The target was a bacterial YgiT-type zinc finger domain protein: MYGYQCEYCQGTVQPRTVKQQVFKHRDGFVILEDVIIGVCDNCRNRYYSAEILHAVHAVATGKSSPDRTEQIPVTHLKSA

The starting design was an antibody Fv: VH: EVTLKESGPALVKPTQTLTLTCTFSGFSLSDIDMEIGWIRQPPGKALEWLANIDFLDRKYYNPSLKNRLTISKDTSKNQVVLTMTNMDPVDTATYYCARVLINDFAVWGQGTMVTVSS VL: DIQMTQSPSSLSASVGDRVTITCLASEDIRNNLAWYQQKPGKAPKLLIYAASYLQSGVPSRFSGSGSGTDYTLTISSLQPEDFATYYCQQIDDYPLTFGGGTKVEIK

Structure prediction before any mutation:
């Protein structure tokens, strides 16, 4: 649960349902959909519950299977 | 400070392809929360969303304009490019690019007027 | 697609008046709603995000409320610089959609 004071300003960290939240873990990414994150109502810094971070870690380390995967474009510089 | 500026032709003939460039500063296309969108506004009319692109190069398009829109980014130049094919006089509008922050358009460019006439 | 119905399409008000603008979404948008202000010849400016939170630098006379499908922007005491067109936008799901706009005029 959120509702605590922001670490960077006098704002309050409010719960916000977002369609997607991207997390970098090691050399890859995990995306949580329809997740409730914390957002400071003054500076908009983002906060994540321990439950969220545990779920991200479990998927990233292979302890949980993702619902689906998406391909990320990888390329070389092509123009001169 | 985040700033964005649209550039492209002011006049396009019907059936031609429009290419618009959004050049920005104050953040990187490599930032994990980077997302840029394009919005247009015909004179005297409401805002219409066109397309978004994020740092993972995922692309989202207005389905009413699908097959006509292509969005891409050039991280080395801090640019996002929108291409719209088969322009028609009804596409006459001011075109804006904007930075998306937690799904809203937090910072907008000043806009560029594109007129489509024969 | 989520349709946004904004009302009224225009209104006339005097300085000092309380002004209320509404947006109805065709389905629950989970407070993922933004309000923008646009002055003639200018780009839109974000006023309210997440239905009820003031963007930095926006005067406190602006407030947002609502939930589910029904959302409201309120200007508690209209100022001369508030004569503009206001737009709502849902950001809950693609395609992103705007309301039709509300033009606020002095009278």
């Amino acid at each position: 649960m959120y509702g605590y004071q922001c670490e960077y300003c006098q704002g309050t960290v409010q719960p916000r349902t977002v369609k997607q939240q991207v997390f970098k873990h090691r050399d890859g990414f995990v995306i949580l959909e329809d997740v409730i994150i914390g957002v400071c109502d003054n500076c908009r810094n983002r906060y994540y519950s321990a439950e969220i971070l545990h779920a991200v870690h479990a998927v990233a380390t292979g302890k949980s299977s993702p619902d689906r995967t998406e391909q990320i474009p990888v390329t070389h510089l092509k123009s001169a | 400070e985040v700033t964005l500026k649209e550039s492209g032709p002011a006049l396009v003939k019907p059936t031609q392809t429009l290419t618009l460039t959004c050049t920005f500063s104050g953040f990187s296309l490599s930032d994990i929360d980077m997302e840029i969108g394009w919005i247009r506004q015909p004179p005297g009319k409401a805002l219409e969303w066109l397309a978004n692109i994020d740092f993972l190069d995922r692309k989202y398009y207005n389905p009413s304009l699908k097959n006509r829109l292509t969005i891409s980014k050039d991280t080395s130049k801090n640019q996002v490019v929108l291409t719209m094919t088969n322009m028609d006089p009804v596409d006459t509008a001011t075109y804006y690019c904007a930075r998306v922050l937690i799904n809203d358009f937090a910072v907008w460019g000043q806009g560029t007027m594109v007129t489509v006439s024969s | 697609d989520i349709q946004m119905t904004q009302s009224p399409s225009s209104l006339s008000a005097s300085v000092g008046d309380r002004v209320t603008i509404t947006c109805l979404a065709s389905e629950d948008i989970r407070n993922n709603l933004a309000w923008y202000q646009q002055k003639p010849g200018k780009a839109p400016k974000l006023l309210i995000y997440a239905a009820s939170y003031l963007q930095s630098g926006v005067p406190s006379r602006f407030s947002g409320s609502g939930s589910g499908t029904d959302y409201t922007l309120t200007i508690s005491s209209l100022q001369p610089e508030d004569f503009a067109t206001y737009y709502c936008q849902q950001i809950d799901d693609y395609p992103l959609t705007f309301g039709g706009g509300t033009k606020v005029e002095i009278k």

The site lay mostly on target strands and included the basic residues R16, K19, R44 and R46, along with a hydrophobic patch around V22 and F29. Antibody residues carry the prefix H: (heavy) or L: (light), target residues carry none, and numbering is sequential along each chain. All structures and binding outcomes were computed rather than measured. Each variant was compared with its parent, the best design up to that point.

## H:L101D

The H:L101D variant showed reduced predicted binding. In CDR-H3, the leucine had rested against R44 and made a backbone hydrogen bond to it. Although aspartate could in principle pair with arginine, the complex was no longer modelled reliably, suggesting that nonpolar contact suited this position better.

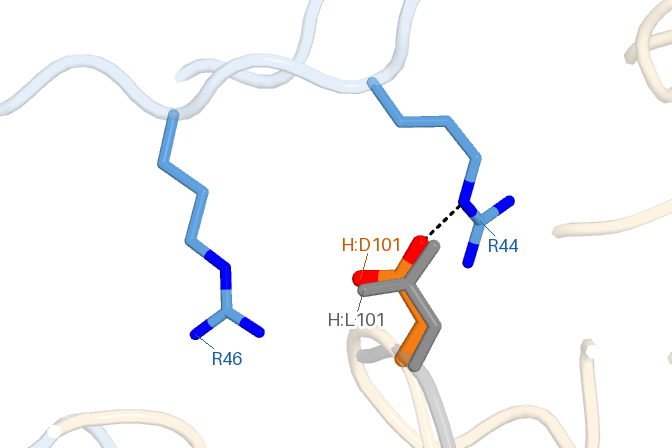
H:L101D is shown with R44 and R46, with the old side chain gray, the new one orange and target residues blue. Each close-up shows one of several predicted models, with close polar atoms joined by dashes; the text follows the consensus of the predictions, so the two can differ.

## L:Y49A

For binding to the target, L:Y49A was predicted to be detrimental. This framework tyrosine had lain against R44 and hydrogen-bonded to the backbone of D41. Alanine has neither the ring nor the hydroxyl, which may explain why no dependable binding arrangement emerged.

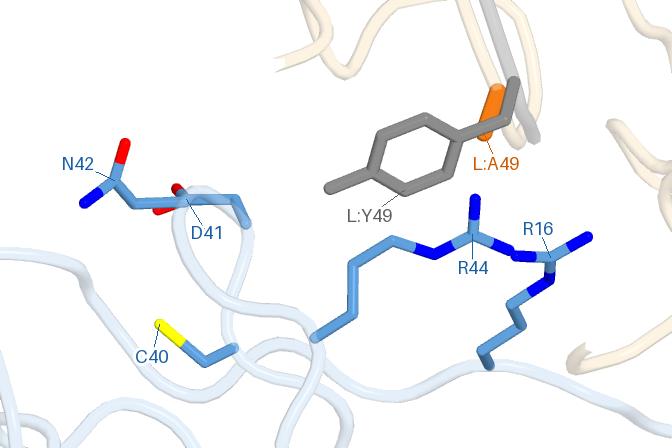
L:Y49A is shown with R16, D41, N42 and R44.

## H:D33W

The predicted outcome of H:D33W was a loss of affinity. The CDR-H1 aspartate had sat against R46 in a salt bridge, whereas tryptophan left the antibody's placement uncertain. Its large ring was perhaps too bulky for this polar site.

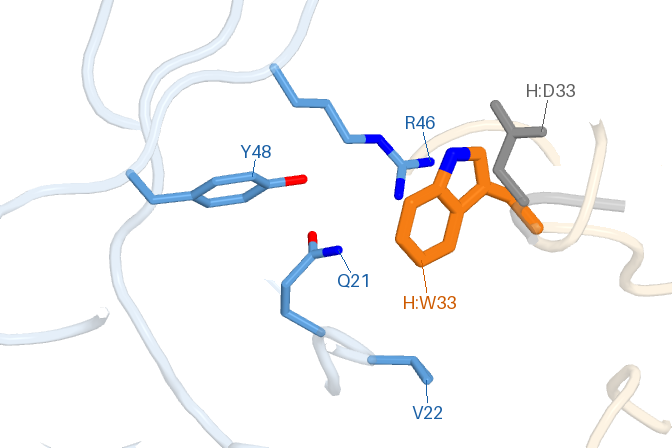
H:D33W is shown with Q21, V22, R46 and Y48.

## L:Y53I

The L:Y53I variant showed improved predicted binding and became the parent. The CDR-L2 tyrosine had contacted Q14 and D41, and the smaller, branched isoleucine retained only D41 in this model. The contacts did not explain the gain.

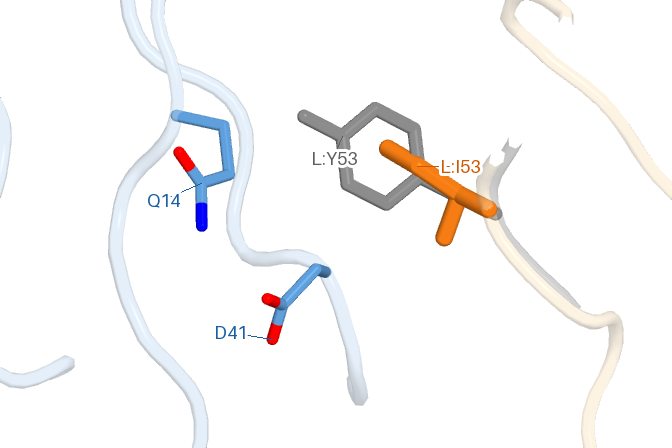
L:Y53I is shown with Q14 and D41.

## H:M34E

For predicted binding, H:M34E was strongly beneficial, and it was carried forward with L:Y53I. Neither side chain at this CDR-H1 position touched the target consistently. Elsewhere, H:I102 exchanged its contact with V39 for one with V18, and hydrogen bonds formed from L:N32 to R16 and from L:Y49 to R44. The benefit was presumably indirect, arising from altered loop positioning or from added negative charge complementing a basic site.

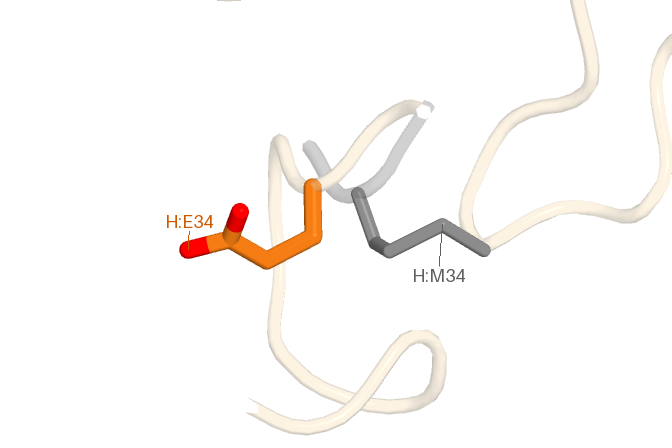
H:M34E is shown with no target residue near enough to draw.

## L:D93E

With L:D93E, the predicted result was a large loss of affinity. The CDR-L3 aspartate had nestled against K19 in a salt bridge, but glutamate only grazed the lysine. The hydrogen bonds from L:N32 to R16 and L:Y49 to R44 also disappeared, although CDR-H3 gained contact with both arginines. Since charge was conserved, the extra methylene probably misplaced the carboxylate.

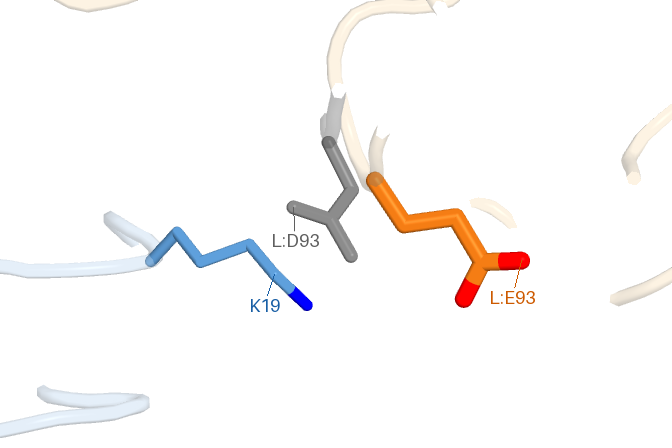
L:D93E is shown with K19.

## H:D33H

The H:D33H variant showed essentially unchanged predicted binding and was not adopted. Histidine kept the parent aspartate's hydrogen bond to Q21 and its packing against R46, but gave up the salt bridge. It also reached V22, while H:L56 gained contact with I72. This added packing may have offset the missing charge pair.

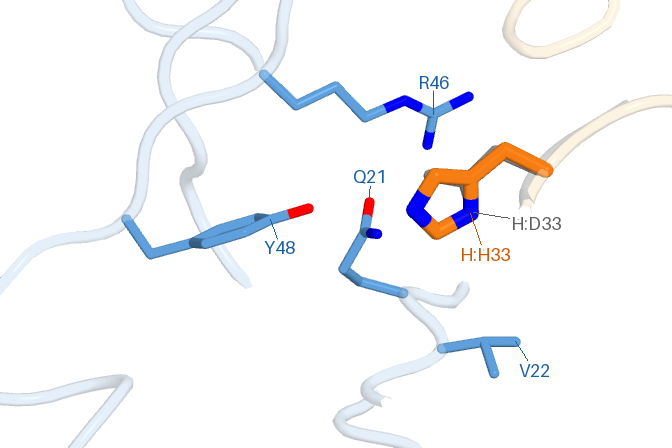
H:D33H is shown with Q21, V22, R46 and Y48.

## L:D93N

For binding, L:D93N was predicted to be highly detrimental. Asparagine, similar in size to aspartate but neutral, replaced the salt bridge and packing at K19 with a hydrogen bond. L:N32 and L:Y49 again lost their bonds to the arginines as CDR-H3 gained contacts. Together with L:D93E, this suggested that K19 called for both the charge and the length of aspartate.

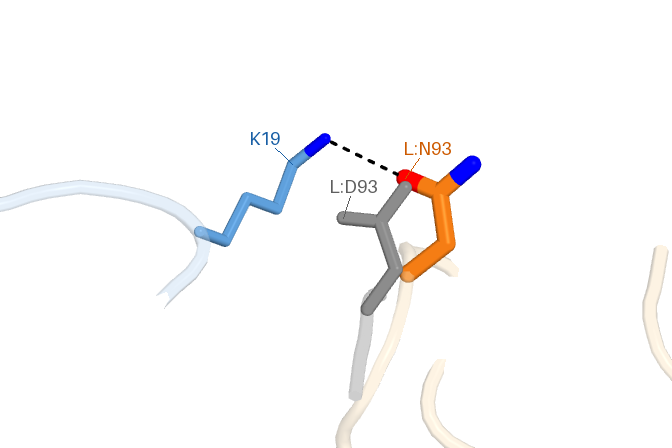
L:D93N is shown with K19.

## L:I91L

The computed outcome for L:I91L was a loss of affinity. The CDR-L3 isoleucine had only brushed R16, and leucine made no lasting target contact. H:I102 shifted from V18 to V39 and gained a backbone hydrogen bond to R16, while L:N32 and L:Y49 lost their bonds to the arginines. The different branching may have unsettled neighboring residues.

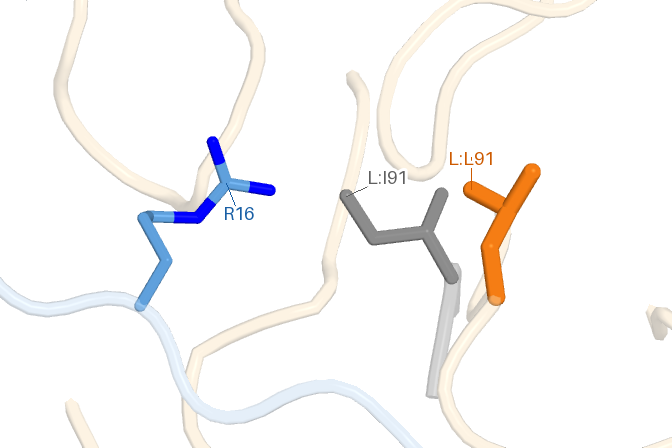
L:I91L is shown with R16.

## H:D104N

The H:D104N variant showed sharply reduced predicted binding. The CDR-H3 aspartate had formed a salt bridge with R44, and with asparagine no well-defined complex was obtained. Because the swap nearly preserved shape, the missing charge was the likely cause.

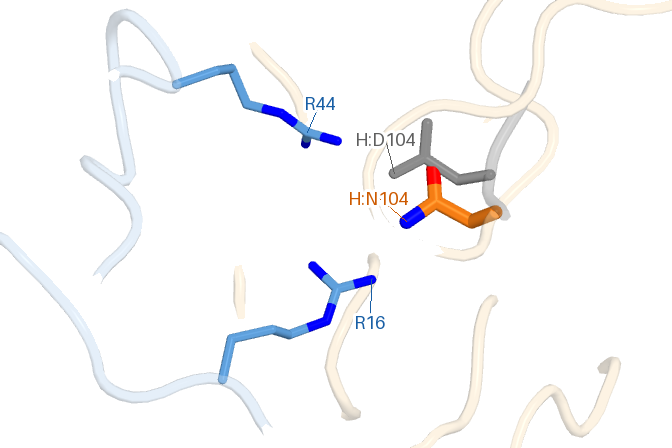
H:D104N is shown with R16 and R44.

## L:R30G

For modelled binding, L:R30G was severely detrimental. The CDR-L1 arginine had lain along T17 and formed a salt bridge with the target's D34, and glycine kept neither contact. L:N32 also lost its hydrogen bonds to R16 and the T17 backbone, possibly because glycine loosened the loop. A new salt bridge from L:D92 to K19 and packing of H:I102 against R16 evidently did not compensate.

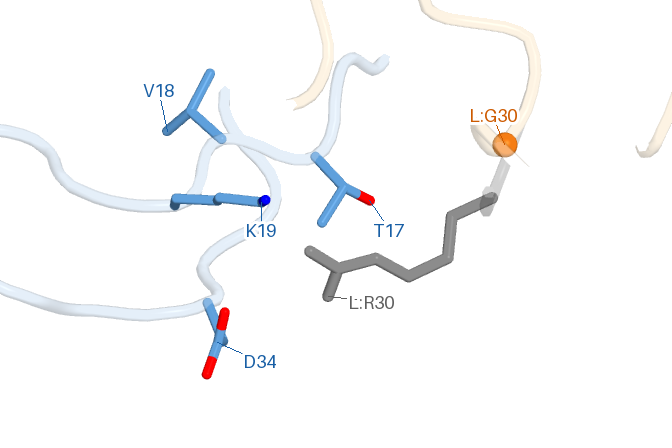
L:R30G is shown with T17, V18, K19 and D34.

## L:Q55K

The prediction for L:Q55K was a large drop in affinity. The CDR-L2 glutamine had hydrogen-bonded to R44, whereas the lysine variant could not be placed on the target with confidence. A positive charge beside that arginine was probably repulsive.

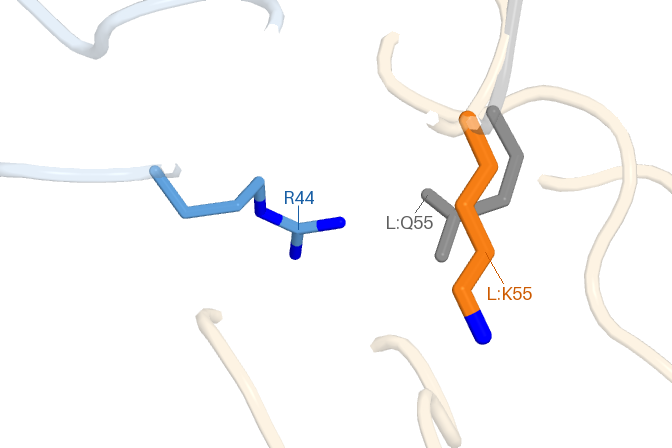
L:Q55K is shown with R44.

## L:I91E

The L:I91E variant showed improved predicted binding and became the new parent. Where isoleucine had scarcely reached R16, glutamate formed a salt bridge with it. H:I102 added packing and a backbone hydrogen bond to the same arginine, and H:L56 met I72. The contrast with leucine suggested that R16 favored a charged partner here over a nonpolar one.

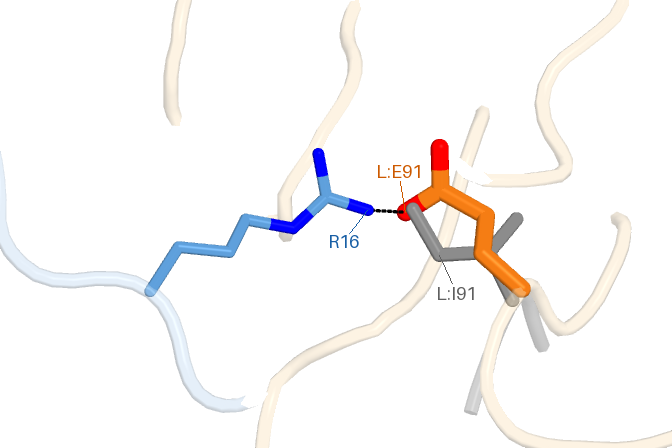
L:I91E is shown with R16.

## L:Q55H

For binding to the target, L:Q55H was predicted to be roughly neutral, and glutamine was retained. Histidine only skimmed R44, without the former hydrogen bond, and H:I102 lost contact with V18. That bond therefore seemed dispensable, supporting charge as the reason for the earlier penalty with lysine.

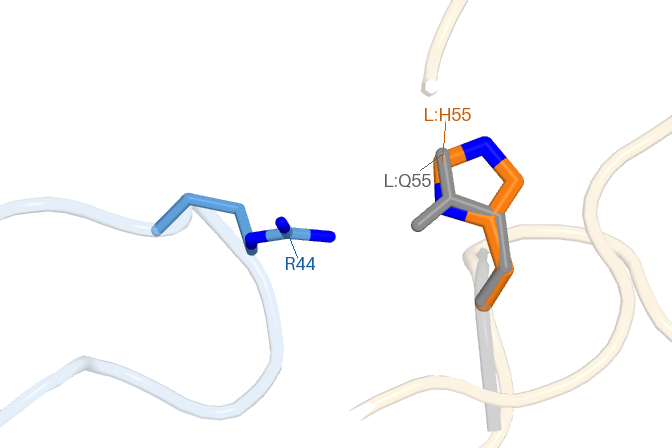
L:Q55H is shown with R44.

## H:D104N revisited

On the parent carrying L:I91E, the predicted outcome of H:D104N was a loss of affinity. The salt bridge to R44 gave way to glancing contact with R16 and R44, and H:I102 parted from V18. The penalty was smaller than before, perhaps because L:E91 now helped anchor the complex through R16.

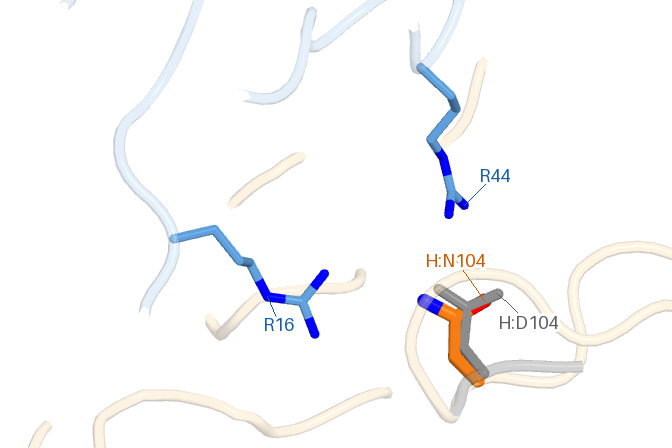
The repeated H:D104N swap is shown with R16 and R44.

## H:D33I

The H:D33I variant showed reduced predicted binding. Isoleucine still lay against R46 but could form neither the salt bridge nor the hydrogen bond to Q21. H:I32 gained contact with K24, while H:I102 lost V18. Since histidine had been tolerated and tryptophan had not, the position appeared to need a polar group of modest size.

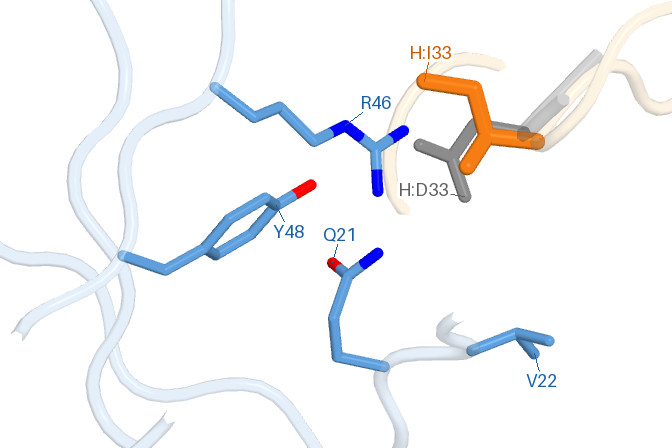
H:D33I is shown with Q21, V22, R46 and Y48.

## The resulting design

The best design was H:M34E/L:Y53I/L:I91E, which had a confidently modelled interface and far better predicted binding than the start: VH: EVTLKESGPALVKPTQTLTLTCTFSGFSLSDIDEEIGWIRQPPGKALEWLANIDFLDRKYYNPSLKNRLTISKDTSKNQVVLTMTNMDPVDTATYYCARVLINDFAVWGQGTMVTVSS VL: DIQMTQSPSSLSASVGDRVTITCLASEDIRNNLAWYQQKPGKAPKLLIYAASILQSGVPSRFSGSGSGTDYTLTISSLQPEDFATYYCQQEDDYPLTFGGGTKVEIK

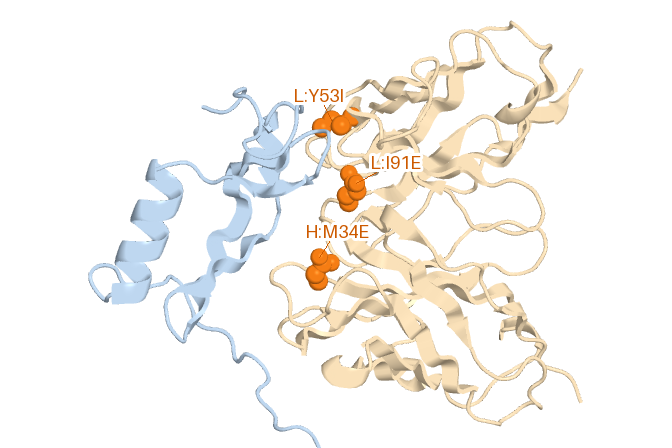
The final complex is shown with the target pale blue, the antibody pale orange and the side chains that differ from the start as orange spheres.

The predictions favored well-placed acidic side chains facing the target's basic residues: glutamate at L:91 for R16, aspartate at L:93 for K19 and aspartate at H:104 for R44. Arginine at L:30 supplied the reverse pairing with the target's D34. H:33 accepted aspartate or histidine near Q21 and R46, and L:55 accepted glutamine or histidine beside R44.

The models also favored keeping H:L101 and L:Y49 against R44, with isoleucine at L:53 and glutamate at H:34, the latter giving the largest predicted gain without steady target contact. H:F55 and H:L56 covered the hydrophobic patch, although neither was varied. The predictions argued against neutralizing L:D93 or H:D104, lengthening L:D93, stripping the side chains from L:R30 or L:Y49, and placing lysine at L:55, leucine at L:91, aspartate at H:101, or tryptophan or isoleucine at H:33.